# Reviewing a minibinder against a Tetrasphaera vanveenii HNH endonuclease motif protein

The target is an HNH endonuclease signature motif containing protein from Tetrasphaera vanveenii, possibly a single domain of it: MRRGWLADALAAGRAVVDAPVRCHPATGAILDGAIAKGFTRATTRTVTGDQSDPRYRIPEPMARLVRFRDRQCRFPGCAISSRFCDLDHVIPWPDGPTSPANLIALCRRHHRLKQTPGWQVKIHPDLTVTWTDPVGRTHTSYPSDHLGLTDDWRSPPSADGTALGPGESADAGLSPLEAHLTHLLAA

The starting design is a 67-residue minibinder: MSPHERERIIEFLGSARQLARVGRMLVRTAERVGAPPRVLRNLRRQLRRIEAKDPDAMVLLRIRVRQ

Predicted starting complex, target first:
Amino acid sequence: MRRGWLADALAAGRAVVDAPVRCHPATGAILDGAIAKGFTRATTRTVTGDQSDPRYRIPEPMARLVRFRDRQCRFPGCAISSRFCDLDHVIPWPDGPTSPANLIALCRRHHRLKQTPGWQVKIHPDLTVTWTDPVGRTHTSYPSDHLGLTDDWRSPPSADGTALGPGESADAGLSPLEAHLTHLLAA
Amino acid sequence: MSPHERERIIEFLGSARQLARVGRMLVRTAERVGAPPRVLRNLRRQLRRIEAKDPDAMVLLRIRVRQ
Repeated sequence: MRRGWLADALAAGRAVVDAPVRCHPATGAILDGAIAKGFTRATTRTVTGDQSDPRYRIPEPMARLVRFRDRQCRFPGCAISSRFCDLDHVIPWPDGPTSPANLIALCRRHHRLKQTPGWQVKIHPDLTVTWTDPVGRTHTSYPSDHLGLTDDWRSPPSADGTALGPGESADAGLSPLEAHLTHLLAA
Repeated sequence: MSPHERERIIEFLGSARQLARVGRMLVRTAERVGAPPRVLRNLRRQLRRIEAKDPDAMVLLRIRVRQ
């Protein structure tokens, strides 16, 4: 008897759902929420994107949010995982706050590059990051693509005029997200 | 790579309205397959949080599965 691997994990107690996080509507970038540290961690405090801690030291819930948000070093084209990165104040503390809006993940190489005369780095409200090199050229790191199940994950909830499948408009039809979950559950 | 755990991560990005439907499917499935009480409490808690949000807010739902 075959059961889908996610359904097996649910039955076995091997699955945990994290607290839902809010994302930027244009980019899908993570703005705020709580990222749990493992299966048995009880409560992780919600971190807002504009939250400011009065200290230089980055609180662990904030660090987890920023690492999860960025996924990789925020130098354009760098693929070093954020778990191996420093978390850097874009505007140096104390002039810049300890806040998700002022923190990015940088590998050690690009952390040193940011400190090099002539380089400038800016983080924007949509979580894009621009780097300006010593000759004034700009380079952009776009926020990590937190992929949903389809290209239409940002579509309005009422989808009109799809016209591809005759008779597929019954109320029993599944959204792309529901269809993907059904596949994973194979129940 | 942690020597203690390996995780598979599944992510759903959509409106809170859409993710509430996904969350309800997860709860129903967990009930049907007899998931432990702590799994059901976790799922129901996160579903309530999704349902409390603006239905049009963009939300990420993240499921972590230990191998």

The binder's second strand pairs with the target's backbone between Arg14 and Cys23. Its first strand and first helix meet a hydrophobic surface that includes target Trp5, Leu177 and Leu181, while its second helix lies over target Val17 and Pro20. All structures and changes in binding described here are computed predictions, with no measurement to confirm them.

## Step 1: Leu13Gln

Leu13Gln makes no predicted difference. In the binder's first strand, leucine packs against target Cys23 and Trp153, whereas glutamine rests on target Leu147 and hydrogen-bonds to its backbone. The polar contact may simply offset the lost packing, and the starting design stays.

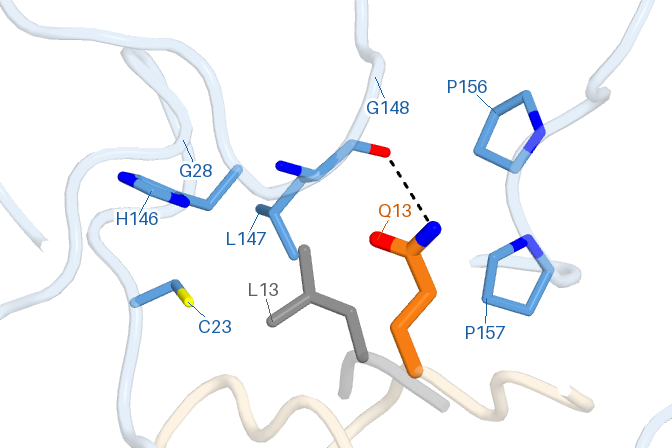
Leu13Gln near target Cys23, His146 and Leu147, with the old side chain gray, the new one orange and target residues blue. Only one of the repeated predictions is pictured each time, with dashes for its possible hydrogen bonds; the text goes by what most predictions agree on, which may be fewer bonds.

## Step 2: Met58Lys

Met58Lys leaves the design level in silico and is dropped. This second-strand position trades packing on target Cys23 and Pro25 for Leu147. Its backbone hydrogen bonding to Cys23 survives, which may explain the tolerance.

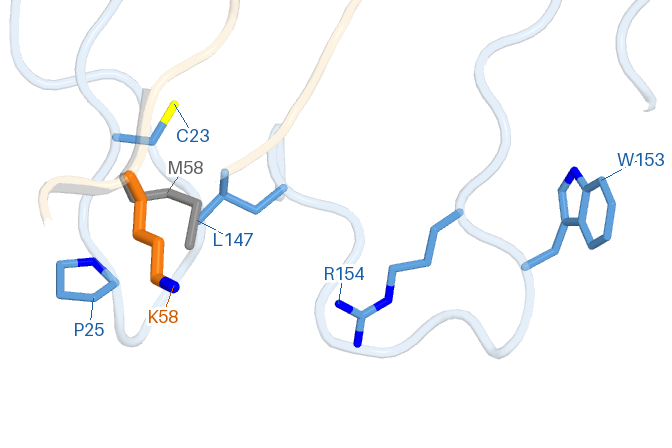
Met58Lys with target Cys23, Pro25 and Leu147.

## Step 3: Gln18Thr, Ala35Leu and Arg66Asp

Together, Gln18Thr, Ala35Leu and Arg66Asp bring neither a predicted gain nor a loss. Binder Thr18 loses hold of target Leu177, while the larger loop residue Leu35 reaches target Arg3, Ala7 and Leu10. Binder Asp66 keeps its backbone pairing with target Arg14. The binder also shifts, blurring individual effects, and none is kept.

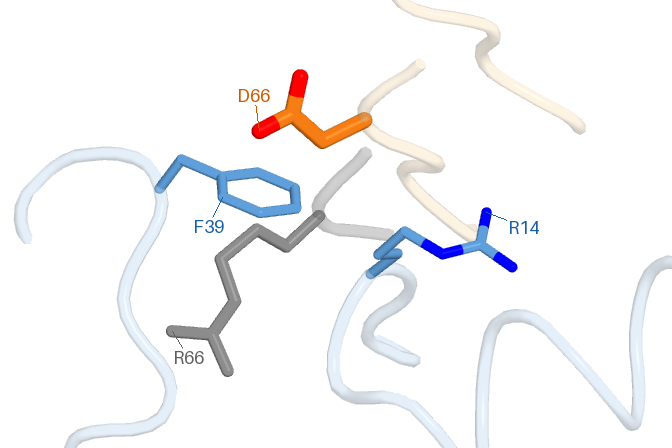
Arg66Asp with target Arg14 and Phe39.

## Step 4: Met1Gln, Ile10Tyr and Lys53Ser

The design with Met1Gln, Ile10Tyr and Lys53Ser matches the start in silico and is set aside. Binder position 1 has no stable contact either way. Tyrosine retains target Leu6 and Leu184 but loses Trp5, and the short serine gives up lysine's contact with target Pro20.

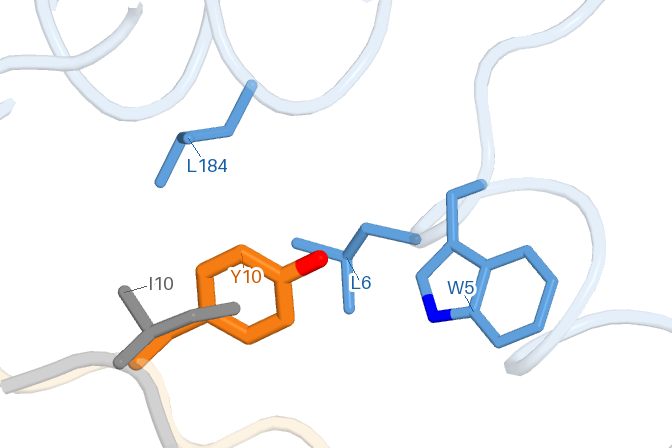
Ile10Tyr with target Trp5, Leu6 and Leu184.

## Step 5: Glu11Tyr, Phe12Leu and Leu13Gln

Predicted binding holds steady with Glu11Tyr, Phe12Leu and Leu13Gln, so the start remains. Tyrosine forfeits a salt bridge to target Arg71, leucine retains Leu177 but not His180 or Leu181, and glutamine moves to target His146. New packing from the binder's first helix may compensate.

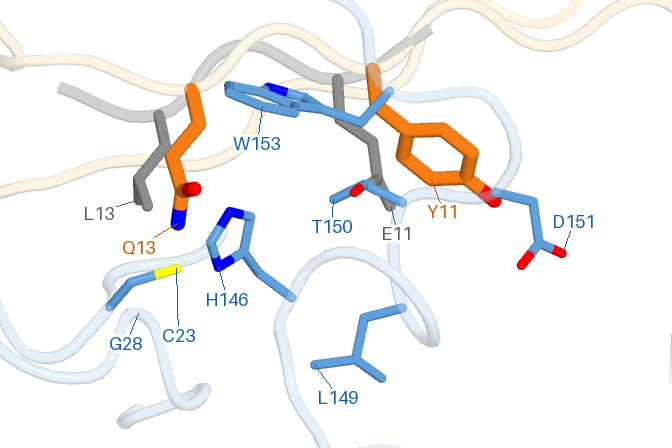
Leu13Gln and Glu11Tyr near target His146, Leu149, Thr150 and Trp153.

## Step 6: Ile10Thr, Leu13Gln and Gln18Glu

With Ile10Thr, Leu13Gln and Gln18Glu, the design outperforms the start in silico and becomes the best design so far. Binder Thr10 keeps target Trp5 and Leu184 but releases Leu6. Binder Gln13 moves to target Leu147, and Glu18 packs on target Leu177 as glutamine did. Leu13Gln alone is neutral, so the gain presumably needs at least one of its companions, though the contacts do not show which. All three carry forward.

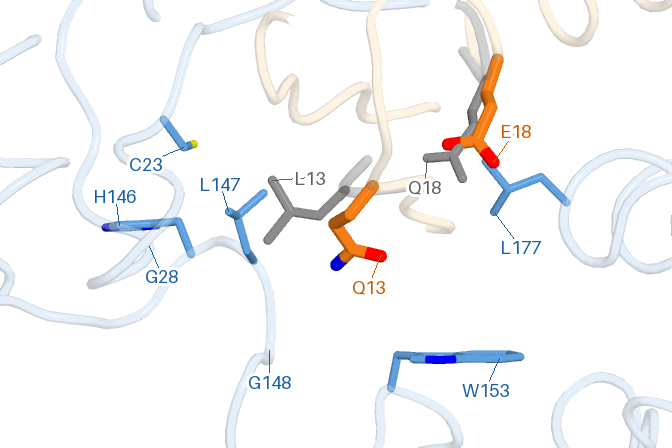
Leu13Gln and Gln18Glu near target Cys23, Leu147, Trp153 and Leu177.

## Step 7: Gln13Phe, Leu43Phe and Arg49Ser

Gln13Phe, Leu43Phe and Arg49Ser produce a predicted loss and are discarded. Binder Phe13 adds target Cys23 and Leu149, Phe43 spreads from target Val17 onto Leu10, Ala15 and Val16, and Ser49 still meets target Pro20. However, binder Gln46 loses its hydrogen bond to the target's Val17 backbone. The extra bulk may disturb the fit, but no single substitution can be blamed.

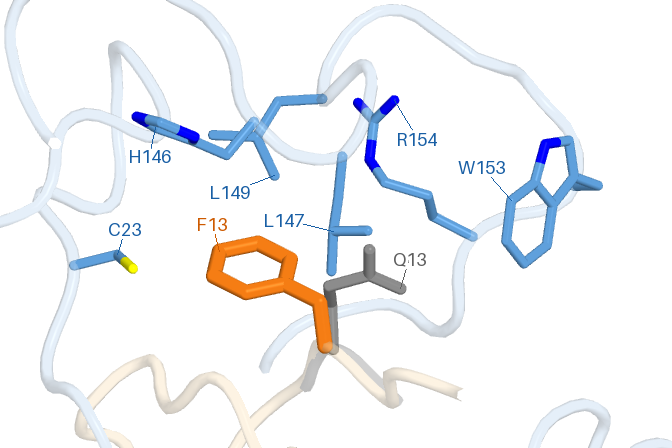
Gln13Phe with target Cys23, Leu147 and Leu149.

## Step 8: Ala35Gly, Ala57Lys and Leu60Val

Combining Ala35Gly, Ala57Lys and Leu60Val changes little in silico, and none is retained. Binder position 35 still only grazes the target, and Lys57 brings a like charge close to target Arg22. Binder Val60 loses side-chain packing on target Val21 but preserves the backbone pairing.

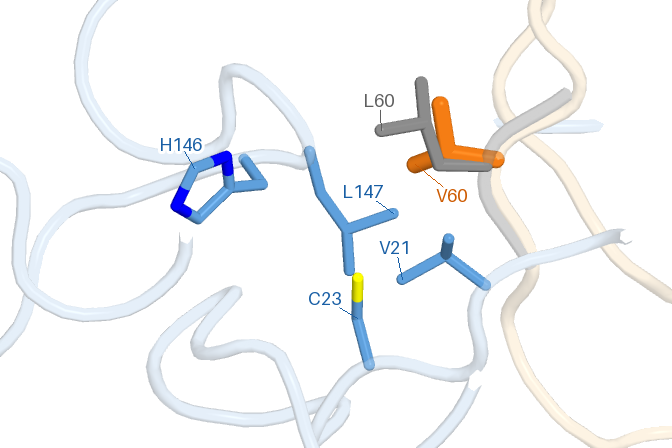
Leu60Val with target Val21 and Cys23.

## Step 9: Phe12Thr, Val33Phe and Met58Leu

The variant carrying Phe12Thr, Val33Phe and Met58Leu underperforms in silico and is dropped. Binder Thr12 retains only target Leu177, abandoning His180, Leu181 and Leu184. Binder Phe33 swaps target Ala11 for Ala7, and Leu58 swaps target Leu147 for Cys23. Leucine at position 12 also sheds contacts without a predicted penalty in step 5, so lost packing there is an incomplete explanation.

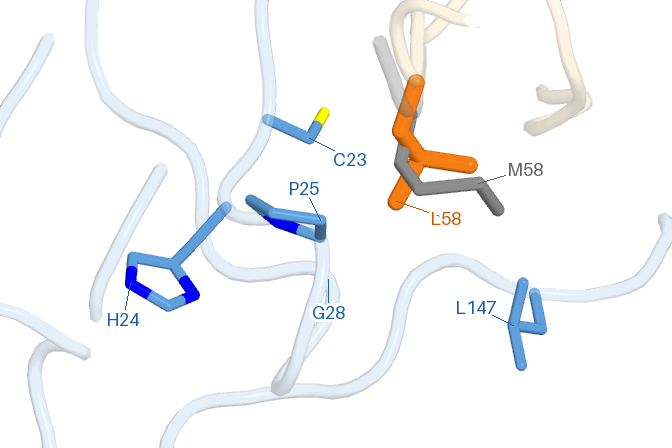
Met58Leu with target Cys23, Pro25 and Leu147.

## Step 10: Phe12Leu, Leu60Phe and Leu61His

Phe12Leu, Leu60Phe and Leu61His tie with the best design so far in silico and go no further. Binder Leu12 again holds only target Leu177, while Phe60 extends from target Val21 to Phe68. Binder His61 exchanges packing on target Val17 for a hydrogen bond to the Asp18 backbone. These changes may cancel out.

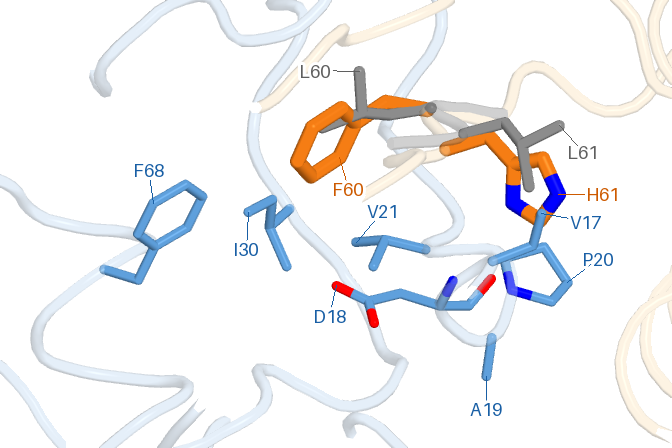
Leu60Phe and Leu61His near target Val17, Asp18, Val21 and Phe68.

## Step 11: Leu26Asp, Ala35Leu and Leu61Arg

No predicted change follows from Leu26Asp, Ala35Leu and Leu61Arg, which are not kept. Binder Asp26 still touches target Leu181, and Arg61 largely loses target Val17 and Pro20. As in step 3, binder Leu35 reaches target Arg3, Ala7 and Leu10 and the binder shifts. Here other binder residues slip off Leu181, perhaps offsetting the new packing.

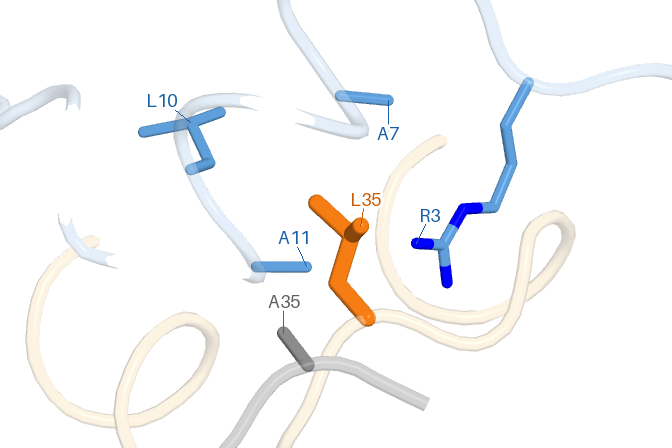
Ala35Leu with target Arg3, Ala7, Leu10 and Ala11.

## Step 12: Leu60His

Leu60His alone gives a predicted loss and is rejected. Histidine keeps the backbone pairing and packing with target Val21 and adds Ile30, Phe68 and His146. Valine and phenylalanine are tolerated here in combinations, so polarity is a likelier problem than size: partly burying an imidazole among hydrophobic groups can cost more than the contacts repay.

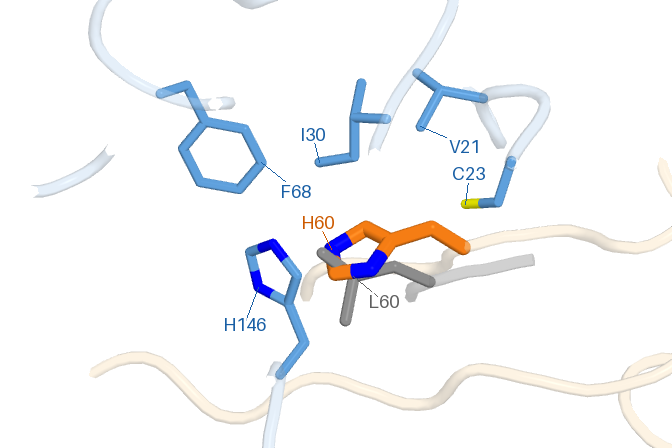
Leu60His with target Val21, Ile30, Phe68 and His146.

## Step 13: Glu18Met, Arg38Lys and Leu60Val

Glu18Met, Arg38Lys and Leu60Val are neutral in silico and left behind. Methionine moves from target Leu177 to Ser175 and Glu178. In the second helix, lysine loses arginine's hydrogen bond to the target's Gly13 backbone, and valine again keeps only the strand pairing with target Val21.

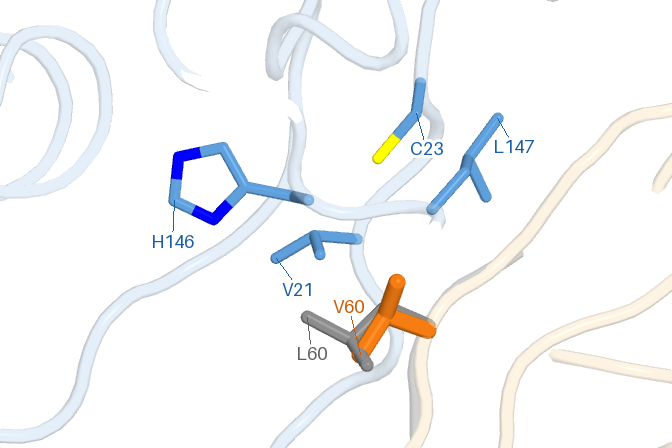
Leu60Val near target Val21, Cys23 and His146.

## Step 14: Lys53Met

Lys53Met yields a predicted gain and carries forward into the best design so far. In this binder loop, lysine packs only on target Pro20, whereas methionine covers Arg22 as well. Elsewhere, binder Gln13 gains a hydrogen bond to the target's His146 backbone. A long, uncharged side chain can plausibly lie along the arginine without repulsion. Serine also removes the charge in step 4, with no contact and no gain for that combination, suggesting that reach matters too.

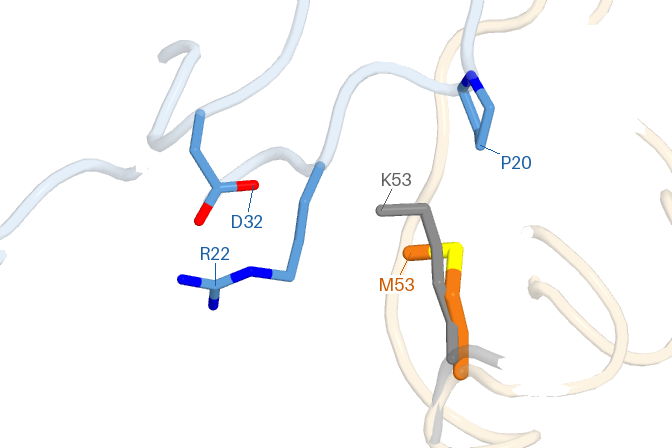
Lys53Met with target Pro20 and Arg22.

## Step 15: Gln13Asn, Leu43Gln and Met58Phe

With Gln13Asn, Leu43Gln and Met58Phe, the design underperforms in silico, and the set is discarded. The shorter Asn13 loses the hydrogen bond to target His146, and polar Gln43 hardly reaches target Val17. Binder Phe58 keeps methionine's partners. The lost contacts are plausible causes but cannot be separated.

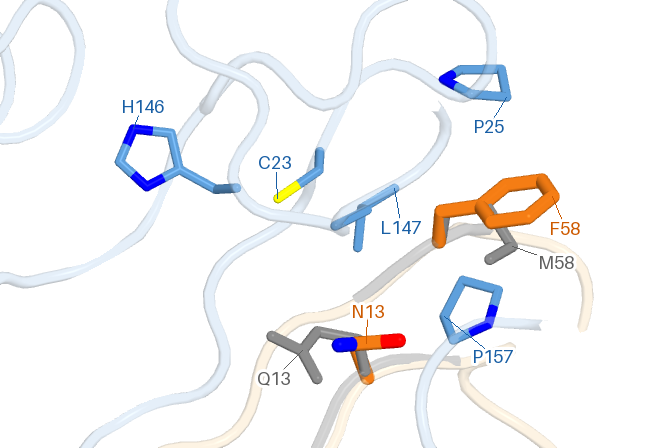
Met58Phe and Gln13Asn near target Cys23, Pro25, His146 and Leu147.

## What the predictions favor

The best design overall comes from step 14 and carries Ile10Thr, Leu13Gln, Gln18Glu and Lys53Met. It far outperforms the start in silico, with a confidently modelled interface: MSPHERERITEFQGSARELARVGRMLVRTAERVGAPPRVLRNLRRQLRRIEAMDPDAMVLLRIRVRQ

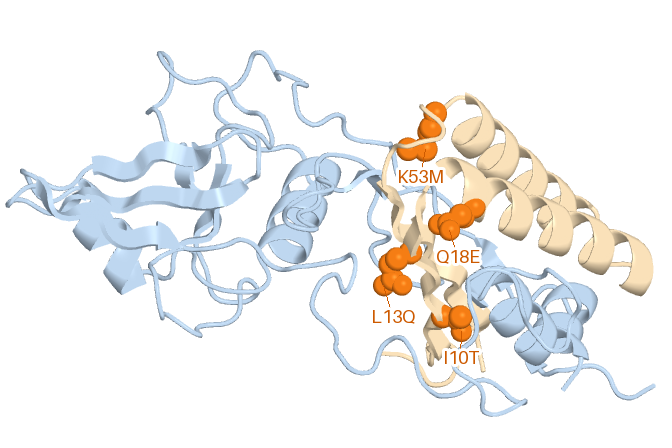
The final complex, with the target pale blue, the binder pale orange and side chains that differ from the start as orange spheres.

The modelled interface rests on backbone pairing from binder positions 58, 60, 62, 64 and 66 to the target's Arg14–Cys23 stretch. Binder Arg62 and Arg64 form salt bridges with target Asp18, as binder Arg21 does with target Glu178. Hydrophobic binder residues Phe12, Val22, Met25 and Leu26 cover target Leu181, while binder Leu43 packs on target Val17 and Asn42 and Gln46 hydrogen-bond to its backbone.

The predictions favor a long, uncharged side chain at binder position 53, over target Pro20 and Arg22, and a hydrophobic one at 60. They also favor Thr10, Gln13 and Glu18 as a set. They argue against histidine at 60 and, less certainly because those substitutions come in groups, against threonine at 12 or replacing Gln13 and Leu43. Added bulk that merely touches more of this target is no reliable route to a predicted gain.